# Shaping a minibinder against a response regulator

## The starting design and how it sits

The starting design is a 94-residue minibinder modelled against a response regulator, possibly just one domain of the full protein.

Target: MLNQKVKILIVEDDPDMAELICDLVEAEGWIPLTAPSAEAAQERLQHETVQLVLIDHNLPGLSGRAFAQRLRAQTDVGIVMVTAAGSATDRVLGLEMAADDYVVKPFEPNELTARIKAVLRRTHPQLRHDRELEREQPSTALRLGEWAVDLGQRRAVCLADPTKTLTAAEFALLEILAETPNTPVSRAHILDRMGADSDRFVDRNVDVLVLRLRRKIEQNPDLPCHIQTRRGKGYVLHTDDAGSQP

Starting binder: SPPSYSSPELAEIFEGVSAVAREEVAALGPGVLRFDTFNAAMNAADYDDAEAPALYERIKGLSLDERLAAVDAYPEFDADQKVHMKRFLEIVEQ

A model of the two together, with the target as the first chain:
Amino acid sequence: MLNQKVKILIVEDDPDMAELICDLVEAEGWIPLTAPSAEAAQERLQHETVQLVLIDHNLPGLSGRAFAQRLRAQTDVGIVMVTAAGSATDRVLGLEMAADDYVVKPFEPNELTARIKAVLRRTHPQLRHDRELEREQPSTALRLGEWAVDLGQRRAVCLADPTKTLTAAEFALLEILAETPNTPVSRAHILDRMGADSDRFVDRNVDVLVLRLRRKIEQNPDLPCHIQTRRGKGYVLHTDDAGSQP
Amino acid sequence: SPPSYSSPELAEIFEGVSAVAREEVAALGPGVLRFDTFNAAMNAADYDDAEAPALYERIKGLSLDERLAAVDAYPEFDADQKVHMKRFLEIVEQ
């Protein structure tokens, strides 16, 4: 897709809110399209290709939730719901049924645009502006044995067994090591980084986390090749098939 | 040589590794010393992965008393490391 700008369809019946969102979308260099109802949005989508739809939850006629469900059944377009405070039940159901994310009104302008960008990264990774100059480069993809790790989306999948997962603490350790691949990270730095996380991990013993992570990702945990110890320096993640160290 | 942990820090680190050993004793029976669990104890003592195999091979077939003696004789461990490594090996035998 050569030089195609991102188009965002804004489904909002309040013209002042629609104008505000259009201004934010334009400020990011995206092309805003508007529709005052789900029915008008469906008509526009017959003639326009868009990368993301912002849907107000409370629309006249067909509700925003019902519209999002209809869109997901037909397309993989990015869907962000815009909802009022206190709509927690609708918000959860929207995410579980169709939407990729939500934004609560009133919102900070930077929050809206950040969530749009996050959804676009997941649904349209690295929008291709010039295909002759750019190959798909899964810069967030990291292969560690049987595991495919997406650091950008904070997701890890065991290709051999999809029921296997990393715990939040194990994934946090992997993220920290991956910040400086092939360069050791001290235990003190790892602990400091994990302590700054608002989730407050129950198991903060670095050596136990490494043992558990090795058992999951190393082909042979007795001879680790991805996560290695460096005496006096901490732990290192090797991101290329560097092999075991003697 | 690398800097040593303070005594309370080392104790906390070894408590975590010892909890793994207790889980393995419950699952596999006493006296079964897996290399990767032993290596985690070595890593807790700030030794790299290349250093664990030689000590493990020396002790894996030994009785508890012989394992404890081997730890006492290991010149690389300081006094605190010896205390905690021996405690770890005692837990493996429970």

The binder's first two helices lie against a target helix carrying Val208, Leu211, Arg214 and Arg215. The following loop and the start of helix 3 meet the target stretch from Thr229 to Gly232, while the binder's N-terminal region reaches target Arg187.

Every structure here is a computed model, and whether a change helps, hurts or preserves binding is likewise calculated, not measured. Each variant is built on the best design so far, the incumbent, and compared with it. Residues belong to the binder unless labelled as the target's.

## Around the loop between helices 2 and 3

Q: Asp46 hydrogen-bonds to the backbone of target Gly232, and Asp65 has no steady contact. What follows from Asp46 to Gly with Asp65 to Glu?

A: Predicted binding is improved, and this variant becomes the incumbent. Gly46 only grazes target Arg231 and Gly232, Glu65 stays off the interface, and Glu51 now packs against target Arg231. Glycine may let the loop settle more comfortably, though neither substitution is tested alone.

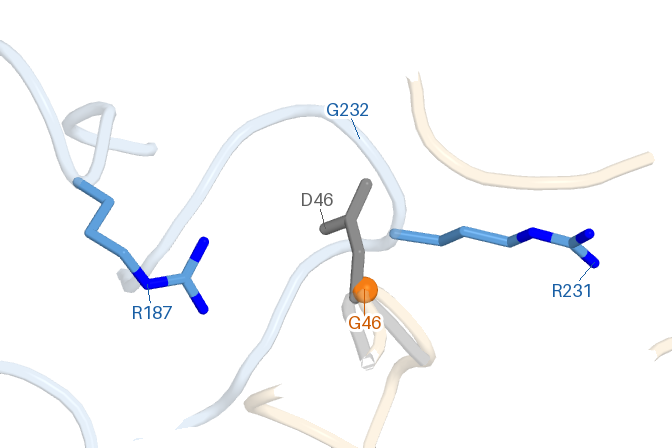
Asp46 to Gly near target Arg187, Arg231 and Gly232, with the old side chain gray, the new one orange and target residues blue. Dashes in these pictures mark polar contacts in a single prediction; the text goes by what most predictions agree on, which may be fewer bonds.

Q: Tyr47 and Glu51 both lie against target Arg231, and Glu51 forms a salt bridge with it. How does Tyr47 to Asp with Glu51 to Tyr fare?

A: It is expected to be a much weaker binder, and no reliable bound structure emerges. The pair still offers a ring and an acid, so their placement around the arginine probably matters.

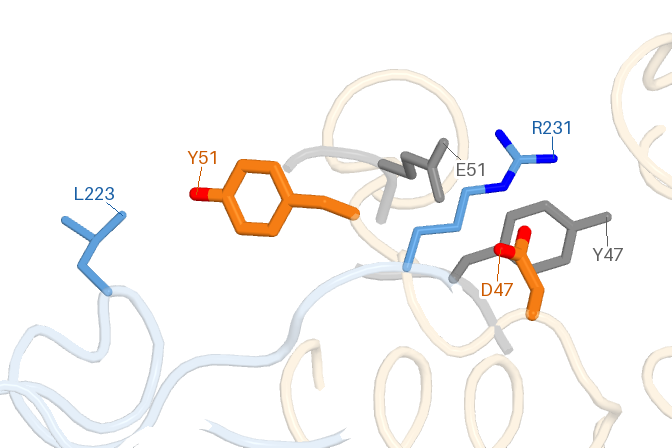
Tyr47 to Asp and Glu51 to Tyr near target Leu223 and Arg231.

Q: Neither Ala70 nor Lys82 touches the target consistently. What about Ala70 to Glu with Lys82 to Arg?

A: The pair is predicted to be roughly neutral and is not kept. Pro2 gains packing against target Arg231, but both new side chains remain away from the target, which likely explains the indifference.

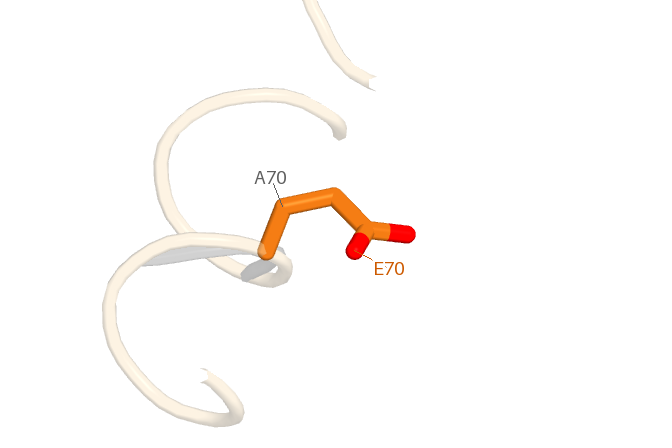
Ala70 to Glu, with no target residue close enough to draw.

Q: Glu24 forms a salt bridge with target Arg215, while Gly46 brushes target Arg231 and Gly232. What happens with Glu24 to Gln and Gly46 to Ala?

A: Predicted binding is sharply reduced, and the binder cannot be placed with confidence. Glutamine keeps the shape of glutamate but lacks its charge, a plausible cost beside an arginine. Alanine could also restrict the loop, although this position accommodates the larger aspartate in the starting design.

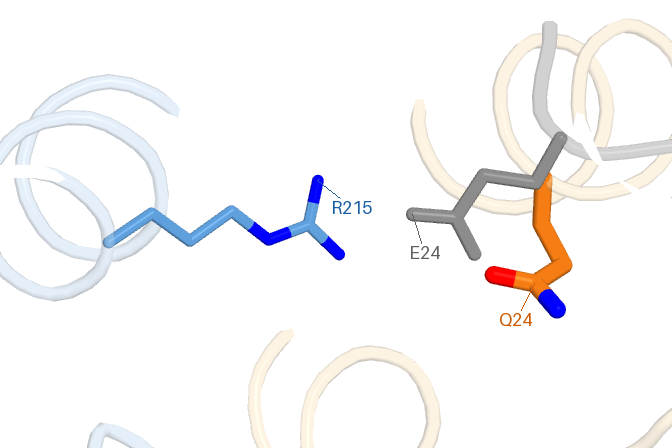
Glu24 to Gln beside target Arg215.

## Helix 2 and its neighbours

Q: Asn43 hydrogen-bonds to target Arg214 and Thr229, packs on target Thr229 and Tyr235, and binds target Arg187 through its backbone. Glu12 grazes target Asn205. What do Glu12 to Gln and Asn43 to Ser do?

A: They are predicted to be strongly deleterious. Ser43 keeps the other contacts but loses the bond to target Arg214, probably because it is too short. Gln12 just brushes target Arg91 and Asn205, and a new backbone bond between Gly46 and target Gly232 does not compensate.

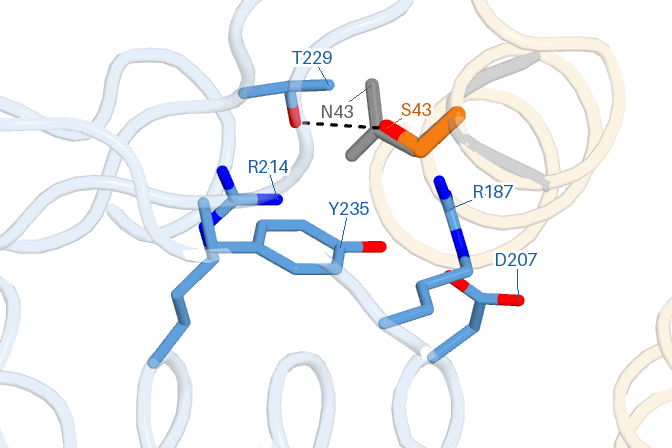
Asn43 to Ser among target Arg187, Asp207, Arg214, Thr229 and Tyr235.

Q: Glu23 makes a salt bridge with target Arg212, and Asn43 has the contacts just described. How does Glu23 to Trp with Asn43 to Ser compare?

A: This variant is expected to be a far weaker binder, with no dependable pose. Tryptophan cannot form the salt bridge, but the serine shared with the previous variant also points to position 43.

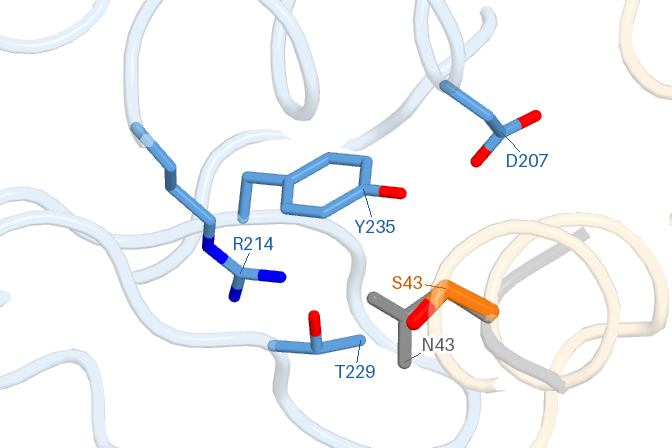
Asn43 to Ser near target Asp207, Arg214, Thr229 and Tyr235.

Q: Thr37 hydrogen-bonds to target Arg215. Asp49 forms a salt bridge with target Arg214 and both packs on and hydrogen-bonds to target Thr229, including its backbone. What comes of Thr37 to Tyr with Asp49 to Ser?

A: The combination is predicted to be very harmful, and the binder's position becomes uncertain. Serine lacks the carboxylate that links both target residues, while tyrosine may be too bulky for threonine's place.

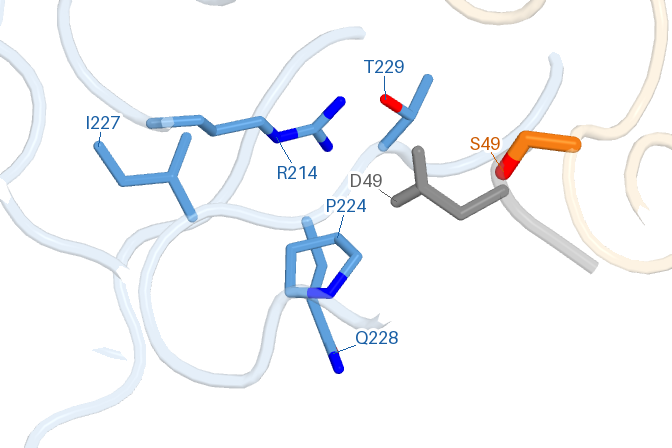
Asp49 to Ser near target Arg214, Pro224 and Thr229.

Q: Tyr5 packs on and hydrogen-bonds to target Arg187, and Thr37 bonds to target Arg215. What is the effect of Tyr5 to Asp with Thr37 to Pro?

A: Predicted binding is greatly reduced. Asp5 makes no lasting contact, and Pro37 only skims target Leu211 and Arg215. Asp36 loses its backbone bond to target Asp222, and Glu76 its salt bridge with target Arg231. Proline removes a hydroxyl and may also distort helix 2.

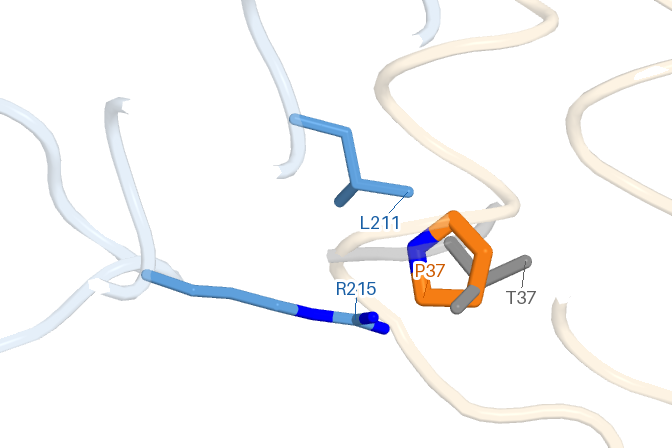
Thr37 to Pro beside target Leu211 and Arg215.

## Along the target's helix and strand

Q: Val20 rests on target Val208 and Leu211, while Gln81 has no steady contact. What results from Val20 to Phe with Gln81 to Lys?

A: The variant is expected to be a stronger binder and takes over as incumbent. Phe20 keeps both contacts and reaches target Met97, while Lys81 stays clear. The larger ring probably covers this hydrophobic patch better, though it is not tested alone. The gain comes despite Glu23 losing its salt bridge, and Asp36 losing its packing on target Leu211 and backbone bond to target Asp222.

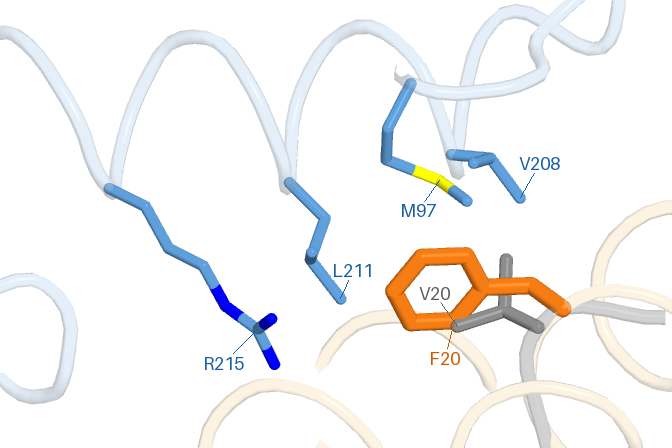
Val20 to Phe among target Met97, Val208, Leu211 and Arg215.

Q: Tyr5 hydrogen-bonds to target Arg187, and Asp48 lies along target Thr229, Arg230 and Arg231. How do Tyr5 to Phe and Asp48 to Asn perform?

A: Predicted binding is reduced. Phe5, lacking the hydroxyl, loses steady contact, and Asn48 packs only on target Arg231. Removing a negative charge beside two arginines may contribute.

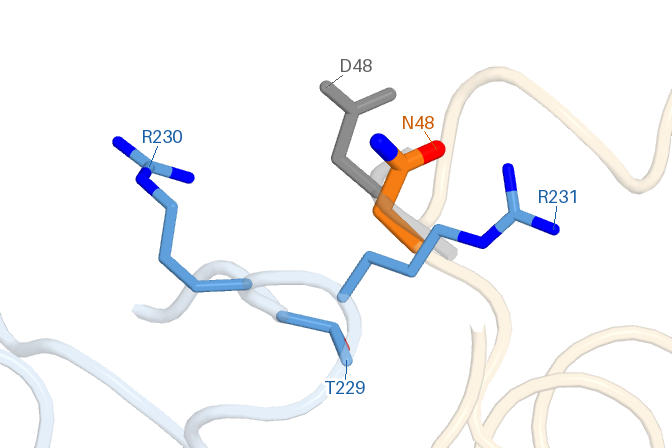
Asp48 to Asn beside target Thr229, Arg230 and Arg231.

Q: Arg34 sits close to the like-charged target Arg215, to which Thr37 hydrogen-bonds. What about Arg34 to Ser with Thr37 to Ser?

A: These substitutions are predicted to be highly deleterious, leaving no trustworthy pose. The contacts do not explain this, since a repulsion is removed and a hydroxyl retained. Either original residue might support the binder's local shape.

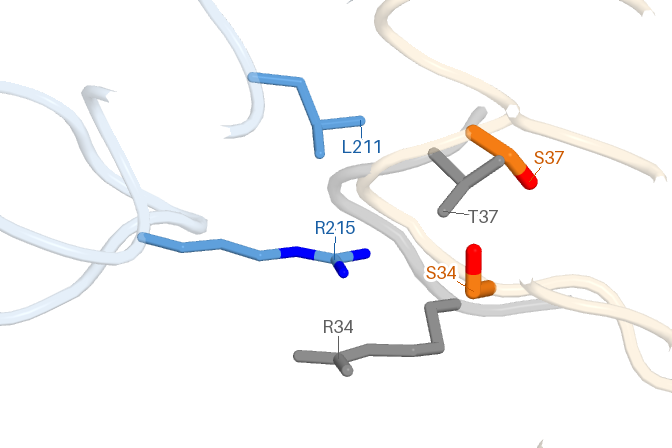
Arg34 to Ser and Thr37 to Ser near target Leu211 and Arg215.

Q: Asp36 forms a salt bridge with target Arg215 while lying near the like-charged target Asp222. Asp49 holds target Arg214 and Thr229 and now also packs on target Pro224. What follows from Asp36 to Glu with Asp49 to Thr?

A: Predicted binding is severely reduced, with no convincing complex. Threonine cannot supply a salt bridge, and the longer glutamate may misplace its charge.

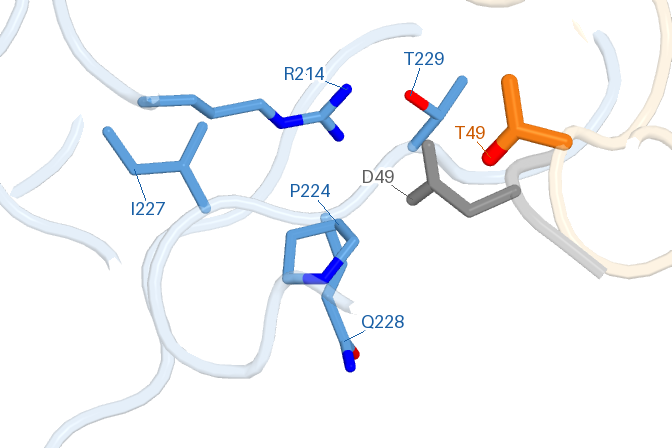
Asp49 to Thr near target Arg214, Pro224 and Thr229.

Q: Tyr5 bonds to target Arg187, and Asp49 contacts target Arg214, Pro224 and Thr229. How does Tyr5 to Phe with Asp49 to Pro fare?

A: It is expected to be a much weaker binder, and its placement is unresolved. Phe5 with Asn48 costs less, which casts suspicion on Pro49, whose side chain offers neither charge nor hydrogen bonds.

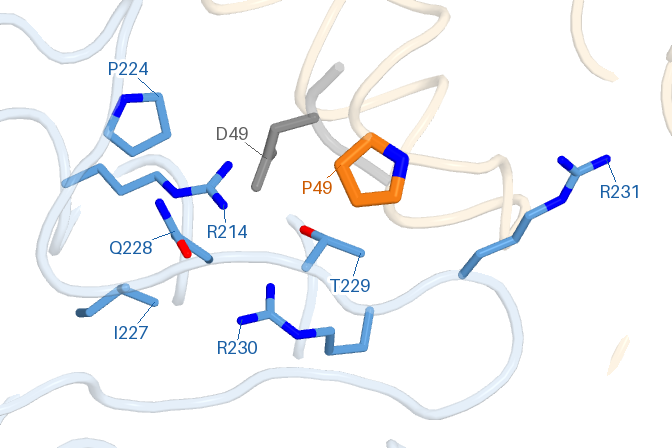
Asp49 to Pro near target Arg214, Pro224 and Thr229.

Q: Glu15 has no steady contact, while Asp49 links target Arg214 and Thr229. What happens with Glu15 to Gln and Asp49 to Glu?

A: The pair is predicted to be very harmful, again without a reliable pose. Glu49 preserves the charge, so the site probably also requires aspartate's shorter reach, though a contribution from Gln15 cannot be excluded.

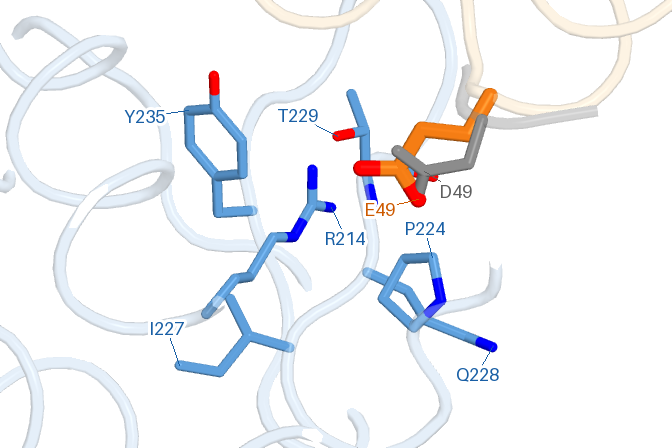
Asp49 to Glu near target Arg214, Thr229 and Tyr235.

## The contact faces of helices 1 and 2

Q: Ala19 has no steady contact, and Phe20 packs on target Met97, Val208 and Leu211. What do Ala19 to Phe and Phe20 to Gln do?

A: Together they are predicted to be deleterious. Phe19 reaches target Gln69 and Met97, Gln20 still touches target Val208 and Leu211, and Asp36 regains its two lost contacts. Polar glutamine probably suits the hydrophobic patch less well, and a neighbouring ring does not make up for it.

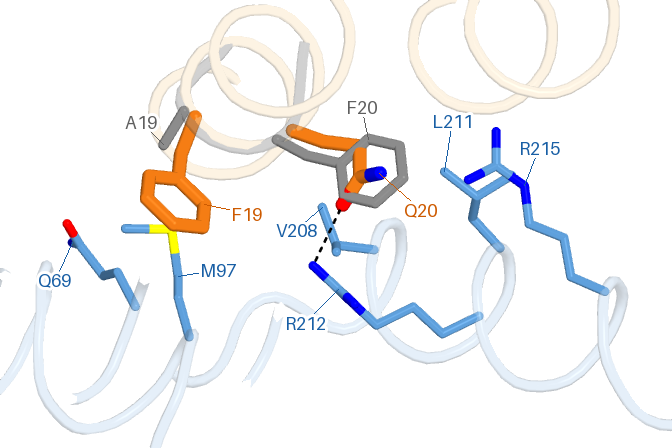
Ala19 to Phe and Phe20 to Gln near target Gln69, Met97, Val208 and Leu211.

Q: Ile13 packs on target Arg187 and makes a backbone hydrogen bond to target Asn205. Glu76 forms a salt bridge with target Arg231. What comes of Ile13 to Arg with Glu76 to Asp?

A: The pair is predicted to be beneficial, giving a new incumbent. Arg13 keeps both contacts despite placing like charges together, and Asp76 merely brushes target Arg231. Asp36 packs on target Leu211 again, while Tyr5 loses its bond to target Arg187. These contacts do not readily explain the gain.

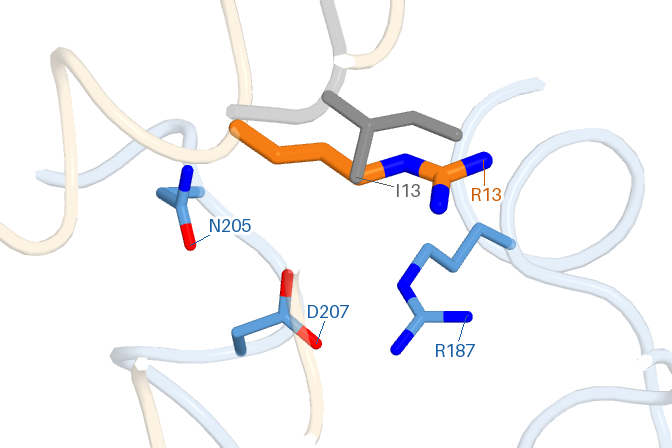
Ile13 to Arg near target Arg187, Asn205 and Asp207.

Q: Asp36 packs on target Leu211 and pairs with target Arg215 near target Asp222, while Asn39 grazes target Arg214. How do Asp36 to Leu and Asn39 to Tyr compare?

A: Predicted binding is greatly reduced, and no clear pose is found. Leucine relieves a repulsion but forfeits the salt bridge, and tyrosine may crowd the interface.

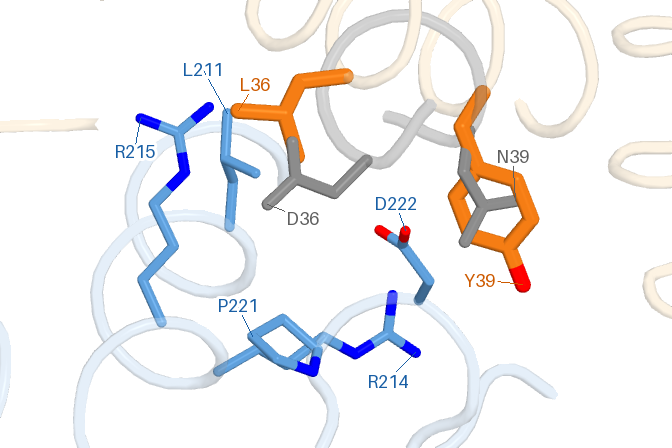
Asp36 to Leu and Asn39 to Tyr near target Leu211, Arg214, Arg215 and Asp222.

Q: Arg13 contacts target Arg187 and Asn205, and Asn39 lightly touches target Arg214. What about Arg13 to His with Asn39 to Tyr?

A: This is expected to be a far weaker binder, with no credible bound structure. Tyr39 appears in both variants and is the likelier cause, although histidine may also fit poorly.

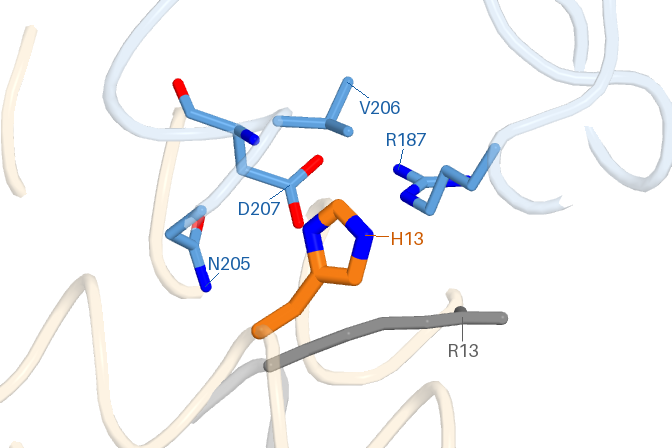
Arg13 to His near target Arg187, Asn205 and Asp207.

## The whole interface

The overall best design carries Ile13 to Arg, Val20 to Phe, Asp46 to Gly, Asp65 to Glu, Glu76 to Asp and Gln81 to Lys. It is expected to be a far stronger binder than the start, and its interface is modelled with confidence.

Final binder: SPPSYSSPELAERFEGVSAFAREEVAALGPGVLRFDTFNAAMNAAGYDDAEAPALYERIKGLSLEERLAAVDAYPDFDADKKVHMKRFLEIVEQ

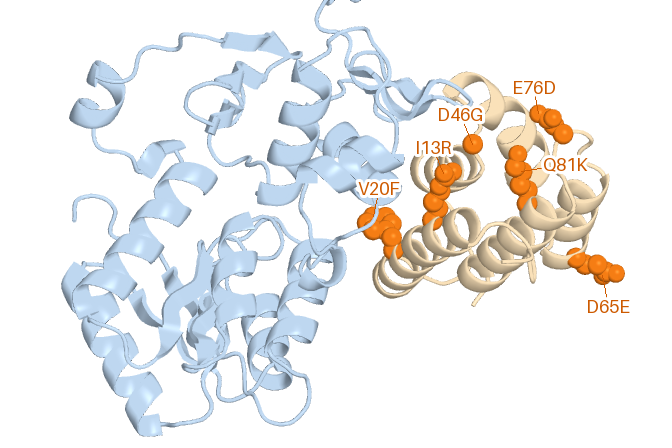
The final complex, with the target pale blue, the binder pale orange and side chains that differ from the start as orange spheres.

The predictions favor precisely placed acidic and polar groups around a hydrophobic patch, although paired substitutions leave individual contributions uncertain. Position 20 suits a large nonpolar side chain: Phe20 finally covers target Val208, Leu211, Arg212 and Arg215, with Ala40 also on target Leu211. Glu24, Asp36 and Thr37 engage target Arg215. Asn43 and the short, acidic Asp49 hold target Arg214 and Thr229, while Tyr47, Asp48 and Glu51 surround target Arg231. Glycine suits position 46, and arginine is accommodated at 13.

The models argue against replacing Asp49, even with glutamate, shortening Asn43, altering Thr37, stripping acids from these arginine contacts, or putting tyrosine at 39 or glutamine at 20.